Nanobody design against a Saccharothrix immunity protein

The target is immunity protein 10 of a polymorphic toxin system from Saccharothrix.

Target sequence: MVEVTARYFRFVEDEDDEVLEAGFAETEDGTGFVLLIQRSLYEPEEQEVRLGMDTYCLVSGGQSIYGGLRRAIRLDQGLDLTLSSEAAELLELPVDLQVRLDGQVAAAAEVLDALPRIVMWGREEERPELLGFDDGRSQDRPT

Starting nanobody, numbered sequentially rather than by an antibody scheme: DVQLQASGGGSVQAGGSLRLSCVASQNISIFPILGWYRQVPGSQRERVALIRHGRTSYAGSVEGRFTISRDNAKNSIYLQMNNLKPEDSAVYYCRARYFPEYWGQGTQVTVSS

Folding the sequences together gives this model.
Amino acid sequence: MVEVTARYFRFVEDEDDEVLEAGFAETEDGTGFVLLIQRSLYEPEEQEVRLGMDTYCLVSGGQSIYGGLRRAIRLDQGLDLTLSSEAAELLELPVDLQVRLDGQVAAAAEVLDALPRIVMWGREEERPELLGFDDGRSQDRPT
Amino acid sequence: DVQLQASGGGSVQAGGSLRLSCVASQNISIFPILGWYRQVPGSQRERVALIRHGRTSYAGSVEGRFTISRDNAKNSIYLQMNNLKPEDSAVYYCRARYFPEYWGQGTQVTVSS
């Protein structure tokens, strides 16, 4: 199990770029660990579907892949992710990634609360198993 | 921190061409979203062209006339603008987005009839 630390969190609904985004970063300026998880704000058009863009997108280290999240487990001060082998290889991340949440509790909660809205969109075969996202408040949950 | 420097604007007659450049102070290969936007005084900023996850898209008003591209080796984003019209007159801004986002300072394009 490989652990990374996220200290900065941002949920964005960006009308100009037409994306919904959950972002996790080690540093405010994006050096070190970064993971962005994005989906389209609007129904994809036929061209986008043919290109496989009818699911969320994982972004890390200058690479991106549509789909590839298998499981996400929300913990009190953590987020455990399981990636497909293809996503892990492309993004240069471990298949089983532990994200330590070491930042502003309210900002982390906002991003985690939004995560199901992003990853449970689009093609069903890419939708991950989600654990611990029922009420969205990590500090209120037994761990 | 990333700085974006936009250039290549100027005055041109309708039907003419311009090429805008935006040079980043750091490696742009990490940015999944790169774009050009424009704004006329008194109006809201308008998206012109994007590269998003390796795909390009354009506002309907410029499709077929404008081309966005990137050159990672030169840390640069370009906008080739052909068959320019007076309504294309605006300040053009480049943008790069990863976790943080960065904007260029703008470059003025003026198209006379």

All structures and effects described here come from a structural model and are plausible predictions, untested by experiment.

What does R97L/F99R in CDR3 do to the starting design? It is predicted to be very harmful. Binder Arg97 originally forms salt bridges with target Asp14, Asp17 and Glu21, while Phe99 rests on a patch including target Tyr8, Ala25 and Leu36. The variant cannot be placed reliably, perhaps because it removes charge from an acidic region and adds it where a ring fits.

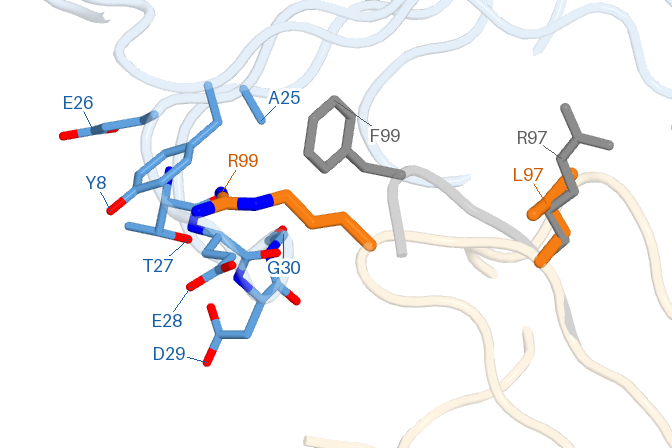
R97L/F99R is overlaid on the earlier pose near target Tyr8, Ala25 and Asp29, with old side chains gray, new ones orange and target residues blue. Dashes in these pictures mark polar contacts in a single prediction; the discussion ignores those that don't recur across predictions.

How does R95S/Y98L, also in CDR3, fare? This design is predicted to bind far worse than the start. Binder Arg95 pairs with target Asp14 and Asp17, and binder Tyr98 touches target Val34 and hydrogen-bonds to the Gly61 backbone. Serine lacks the charge and leucine the hydroxyl, which may explain why no dependable binding arrangement emerges.

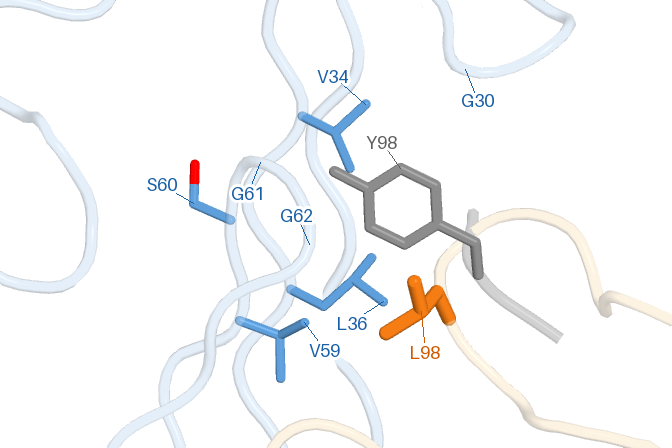
Y98L is shown beside target Val34, Val59 and Gly61.

What follows from Y98W/Y102V in the same loop? The pair is predicted to diminish binding. Binder Trp98 spreads over target Val34 and Val59 through Gly62 and gains a backbone hydrogen bond with Arg10, but loses tyrosine's bond to Gly61. Binder Val102 gives up a marginal contact with target Asp29, and binder His53 loses its bond to target Gln38. The lost bonds may outweigh the added packing.

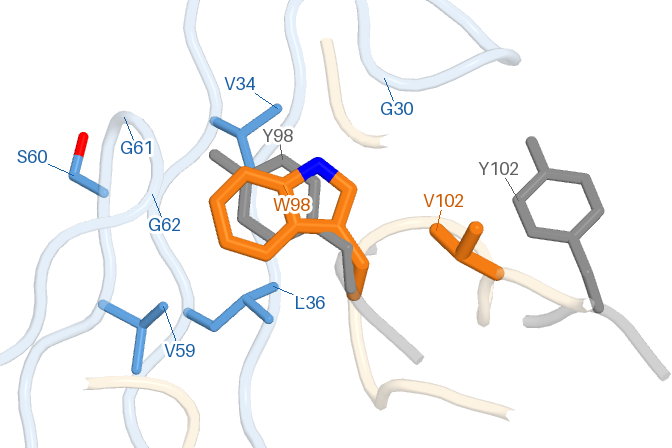
Y98W/Y102V is shown with target Val34, Val59 and Gly61.

What is the effect of I30L/P32N in CDR1? It is predicted to boost binding greatly, and this design becomes the current lead. Binder Ile30 only grazes target Gly62, whereas Leu30 settles against Gly61. Binder Asn32 keeps proline's contact with target Val59 and adds a hydrogen bond to Gln38, something proline's side chain cannot do. Either substitution could account for the gain.

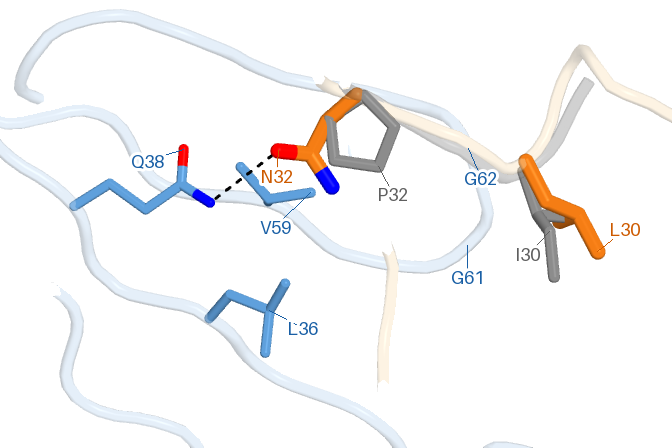
I30L/P32N is shown near target Gln38, Val59 and Gly61.

How does adding F99W/P100V in CDR3 compare with the current lead? The design is predicted to bind better, and both substitutions are carried forward. Binder Trp99 covers phenylalanine's patch, extends to target residues including Asp29 and Val34, and hydrogen-bonds to the target's Glu28 backbone. Binder Val100 touches target Asp29 much as proline does. The larger ring, with its hydrogen-bond donor, plausibly helps, though this pair does not isolate it.

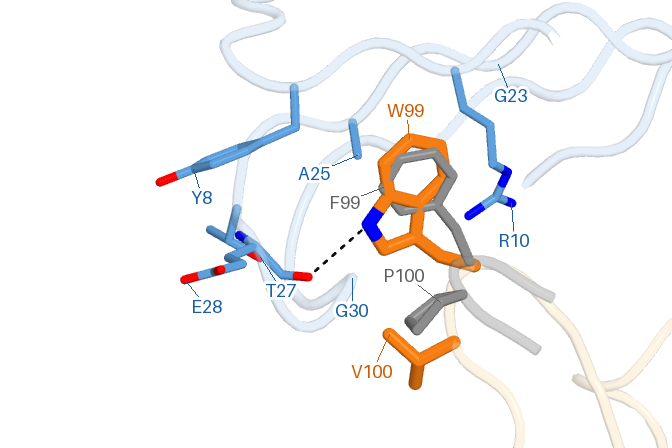
F99W/P100V is shown with target Tyr8, Arg10 and Glu28.

What happens with I33A/W99I, spanning CDR1 and CDR3? Binding is predicted to diminish sharply. In the current lead, Ile33 lies against target Asp17 and binder Trp99 covers its broad patch. Both replacements are smaller, so lost packing is a reasonable guess, but the variant's placement is too uncertain to reveal new contacts.

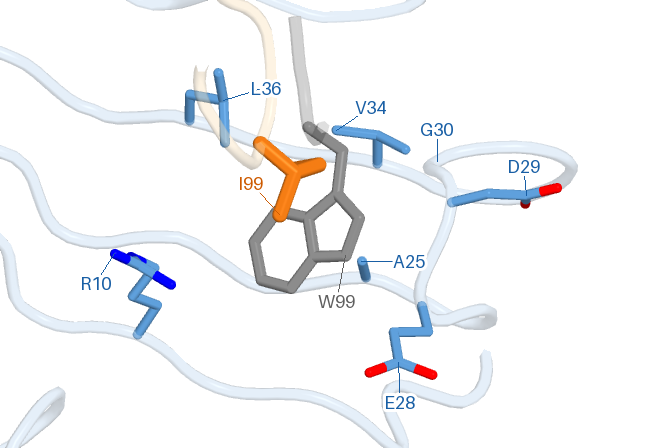
W99I is shown among target Arg10, Ala25 and Val34.

Where does I33V/R95L, in those same loops, leave binding? It is predicted to be much worse. Binder Val33 scarcely reaches target Asp17, and binder Leu95 has no stable partner in place of arginine's salt bridge to that residue. The bond from binder Asn32 to target Gln38 also disappears. Both substitutions withdraw from the same aspartate, which probably contributes to the loss.

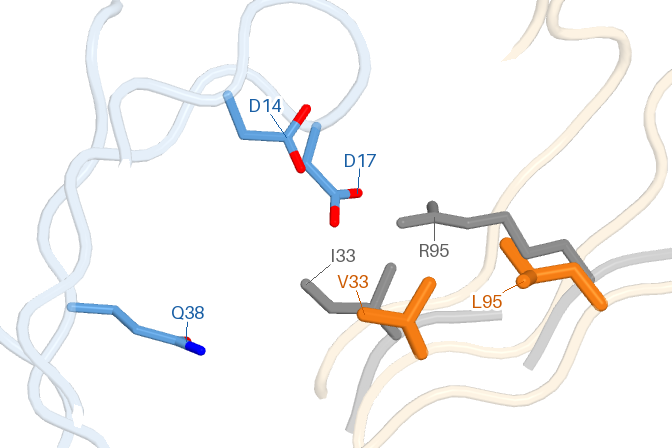
I33V/R95L is shown with target Asp14, Asp17 and Gln38.

What does V100I do by itself in CDR3? It is predicted to be harmless but no improvement, so the current lead keeps Val100. Either side chain rests against target Asp29, suggesting that the extra carbon finds little to do.

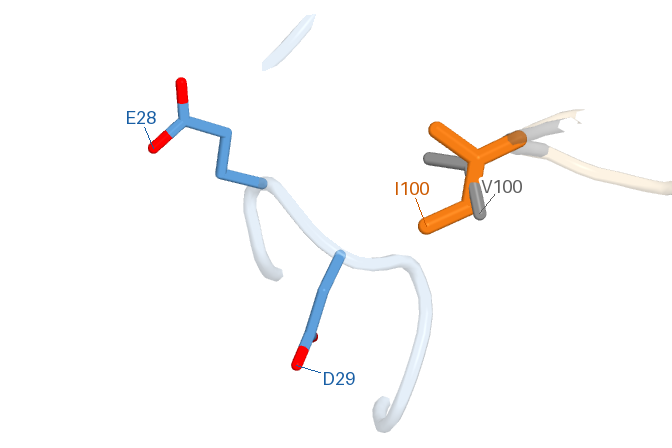
V100I is shown beside target Glu28 and Asp29.

How does S57N/Y98R, in CDR2 and CDR3, turn out? It is predicted to be strongly harmful. Binder Asn57 preserves serine's hydrogen bond to target Glu18. Binder Arg98, however, only brushes target Arg10 and Leu36, abandoning tyrosine's packing against Val34, Leu36, Val59 and Ser60 and its bond to Gly61. A charged side chain seems poorly suited to this largely nonpolar surface, although its effect is not isolated.

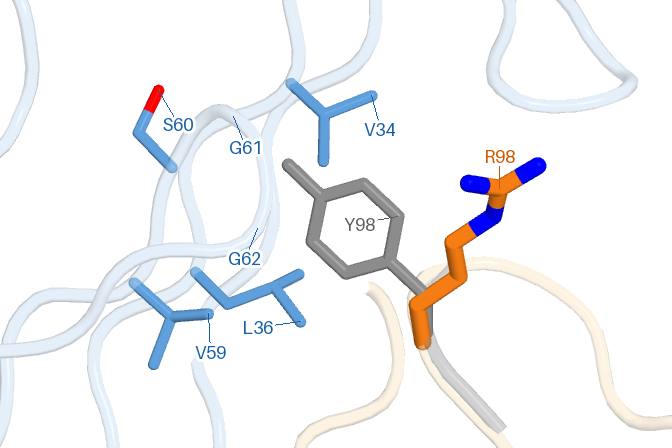
Y98R is shown against target Val34, Leu36 and Val59.

What comes of R55N/R95T, again in CDR2 and CDR3? The design is predicted to bind much worse. In the current lead, Arg55 forms salt bridges with target Glu18 and Glu48, and Arg95 with target Asp17. Binder Asn55 merely touches target Met53, and binder Thr95 makes no lasting contact. Removing two positive charges likely weakens the match to this acidic target.

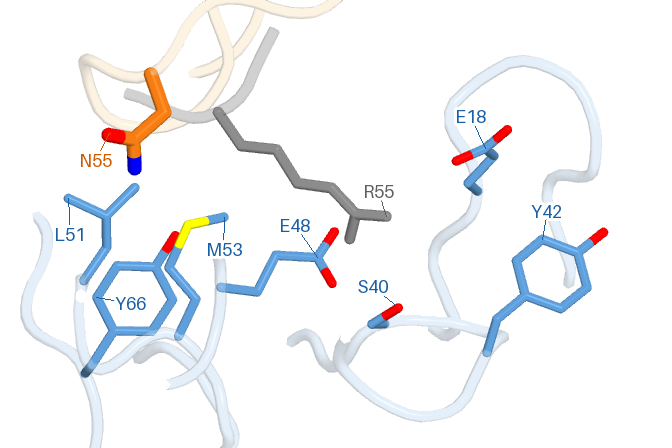
R55N is shown near target Glu18, Glu48 and Met53.

How does the CDR2 pair L50I/R55F affect binding? It is predicted to diminish binding greatly. Binder Phe55 lies against target Leu51, Met53 and Tyr66 but cannot form arginine's salt bridges. Binder Leu50 contacts target Asp17 and Glu18, whereas the differently branched Ile50 hardly reaches Asp17. The new nonpolar packing apparently fails to repay these losses.

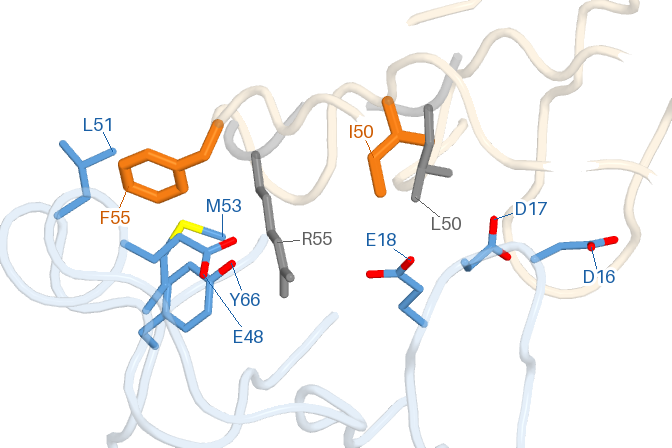
L50I/R55F is shown with target Asp17, Glu18, Met53 and Tyr66.

What about H53F alone in CDR2? It is predicted to be harmful. Binder Phe53 retains histidine's packing against target Cys57, Ser64 and Tyr66, but loses the Val59 contact and the hydrogen bonds to Gln38 and Ser64. Phenylalanine's ring has no polar atoms, so the result suggests that this site favors a side chain able to hydrogen-bond.

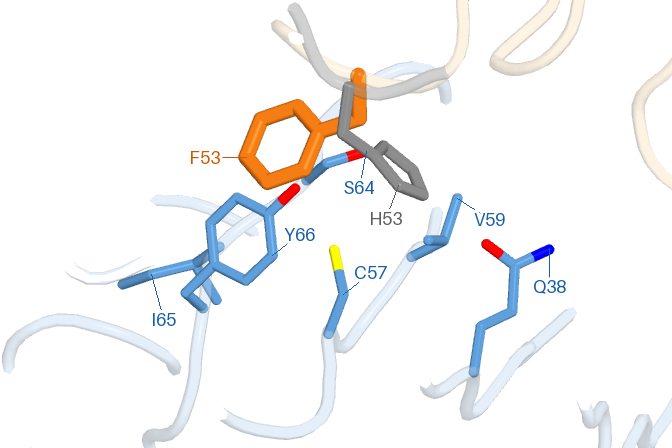
H53F is shown among target Gln38, Ser64 and Tyr66.

How does the current lead respond to R52K/W99Q, in CDR2 and CDR3? The result is predicted to bind far worse. Binder Arg52 hydrogen-bonds to the backbone of target Asp17 and Glu18 and rests on Val19. In the variant the nanobody shifts position, and Lys52 instead bonds to target Ser40 and Tyr42 and touches Met53. Binder Gln99 keeps only a glancing contact with target Leu36 out of tryptophan's whole patch. Lysine preserves the charge but not arginine's forked set of hydrogen-bond donors, and glutamine has no broad ring, so either substitution may be responsible.

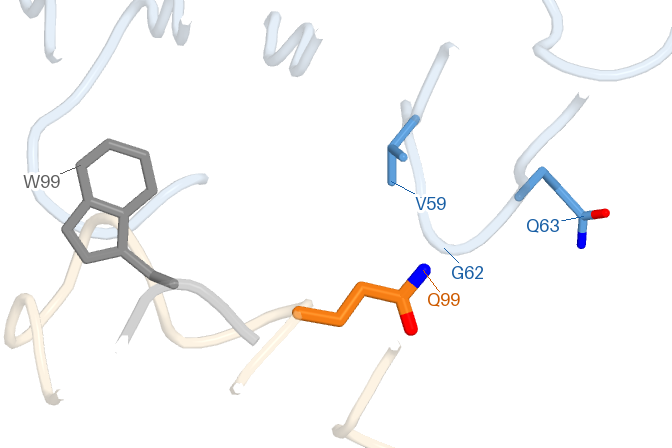
W99Q is shown with the earlier binder overlaid on the new pose, near target Val59, Gly62 and Gln63.

What does G54P/R55V do in CDR2? This design is predicted to bind worse. Binder Pro54 meets target Leu51, Met53 and Tyr66, where glycine only skims Met53. Binder Val55 also touches target Met53, but the salt bridges to Glu18 and Glu48 are gone. Trading charge pairing for nonpolar contact again appears unfavorable, though proline may also constrain the loop.

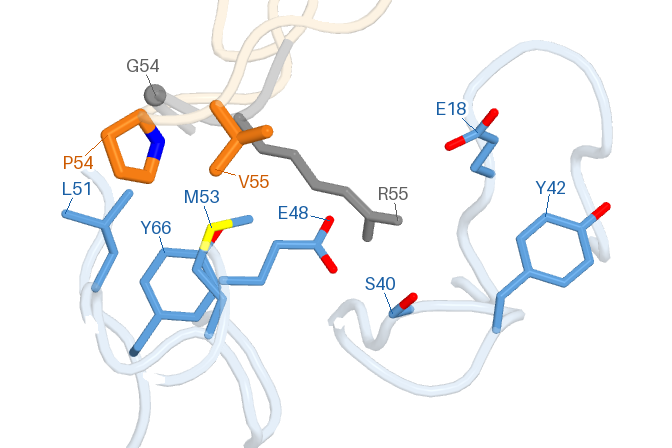
G54P/R55V is shown with target Glu18, Glu48, Met53 and Tyr66.

What is the effect of H53N alone in that loop? It is predicted to be helpful, and this design takes over as the current lead. Binder Asn53 keeps histidine's hydrogen bond to target Gln38, its backbone bond to Tyr66 and its packing against Cys57, Ser64 and Tyr66. Like phenylalanine, it gives up the Val59 contact and the Ser64 bond, so the retained bond to Gln38 may be what separates the two replacements. Binder Leu30 also regains a contact with target Gly61 that lapses with F99W/P100V. The contacts at position 53 do not themselves explain why asparagine outperforms histidine.

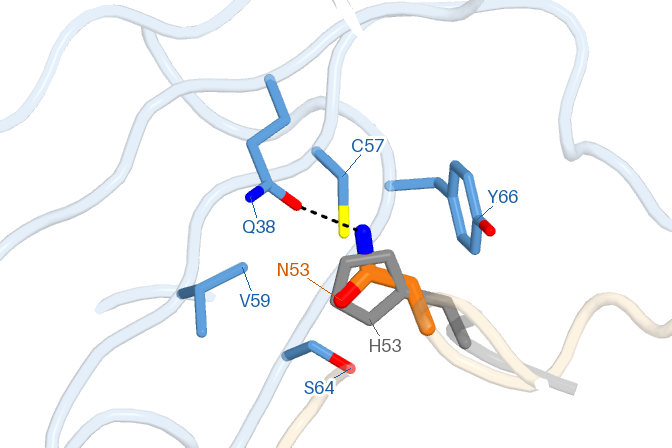
H53N is shown among target Gln38, Cys57, Ser64 and Tyr66.

What happens when W99F alone restores the original CDR3 residue? It is predicted to diminish binding sharply. Binder Phe99 still covers much of the patch and keeps the backbone bond to target Arg10, but loses tryptophan's contacts with Asp29, Gly30 and Leu36 and its hydrogen bond to the Glu28 backbone. Farther away, binder Asn32, Asn53 and Arg55 lose their bonds to target Gln38, Tyr66 and Glu18, respectively. This single substitution isolates the predicted value of tryptophan in the current lead, and suggests that its larger ring helps seat the other loops as well.

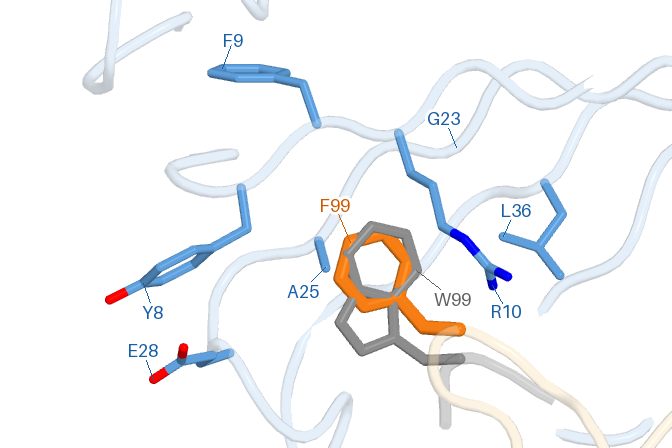
W99F is shown with target Tyr8, Arg10, Glu28 and Leu36.

The best design overall carries I30L/P32N/H53N/F99W/P100V. It is predicted to bind far better than the start, and its interface is modelled with confidence.

Final nanobody: DVQLQASGGGSVQAGGSLRLSCVASQNISLFNILGWYRQVPGSQRERVALIRNGRTSYAGSVEGRFTISRDNAKNSIYLQMNNLKPEDSAVYYCRARYWVEYWGQGTQVTVSS

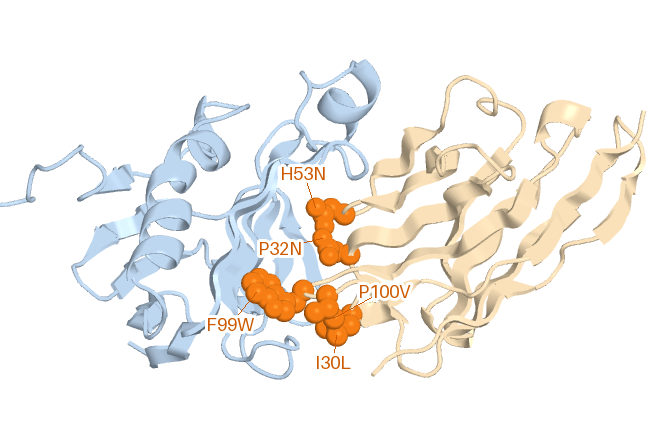
The whole final complex is shown with the target pale blue, the binder pale orange and the side chains that differ from the start as orange spheres.

Against this target, the predictions favor two aromatic residues in CDR3 that both pack and hydrogen-bond. Binder Trp99, the best supported, covers the patch around target Tyr8, Ala25 and Leu36 and bonds to the Glu28 backbone. Binder Tyr98 lies on target Val34, Leu36 and Val59 and bonds to the Gly61 backbone. Near target Gln38, compact polar side chains are favored: binder Asn53 helps on its own, and binder Asn32 helps as part of a pair with Leu30. Binder position 100 accepts valine or isoleucine about equally.

The predictions also favor keeping binder Arg52, Arg55, Arg95 and Arg97 facing the acidic surface formed by target Asp14, Asp17, Glu18, Glu21 and Glu48, with binder Ile33 and Leu50 nestled against target Asp17, though these positions change only in paired substitutions. They argue against trading the arginines' salt bridges for nonpolar contact, shrinking Trp99, replacing Tyr98, or putting a ring without polar atoms at binder position 53.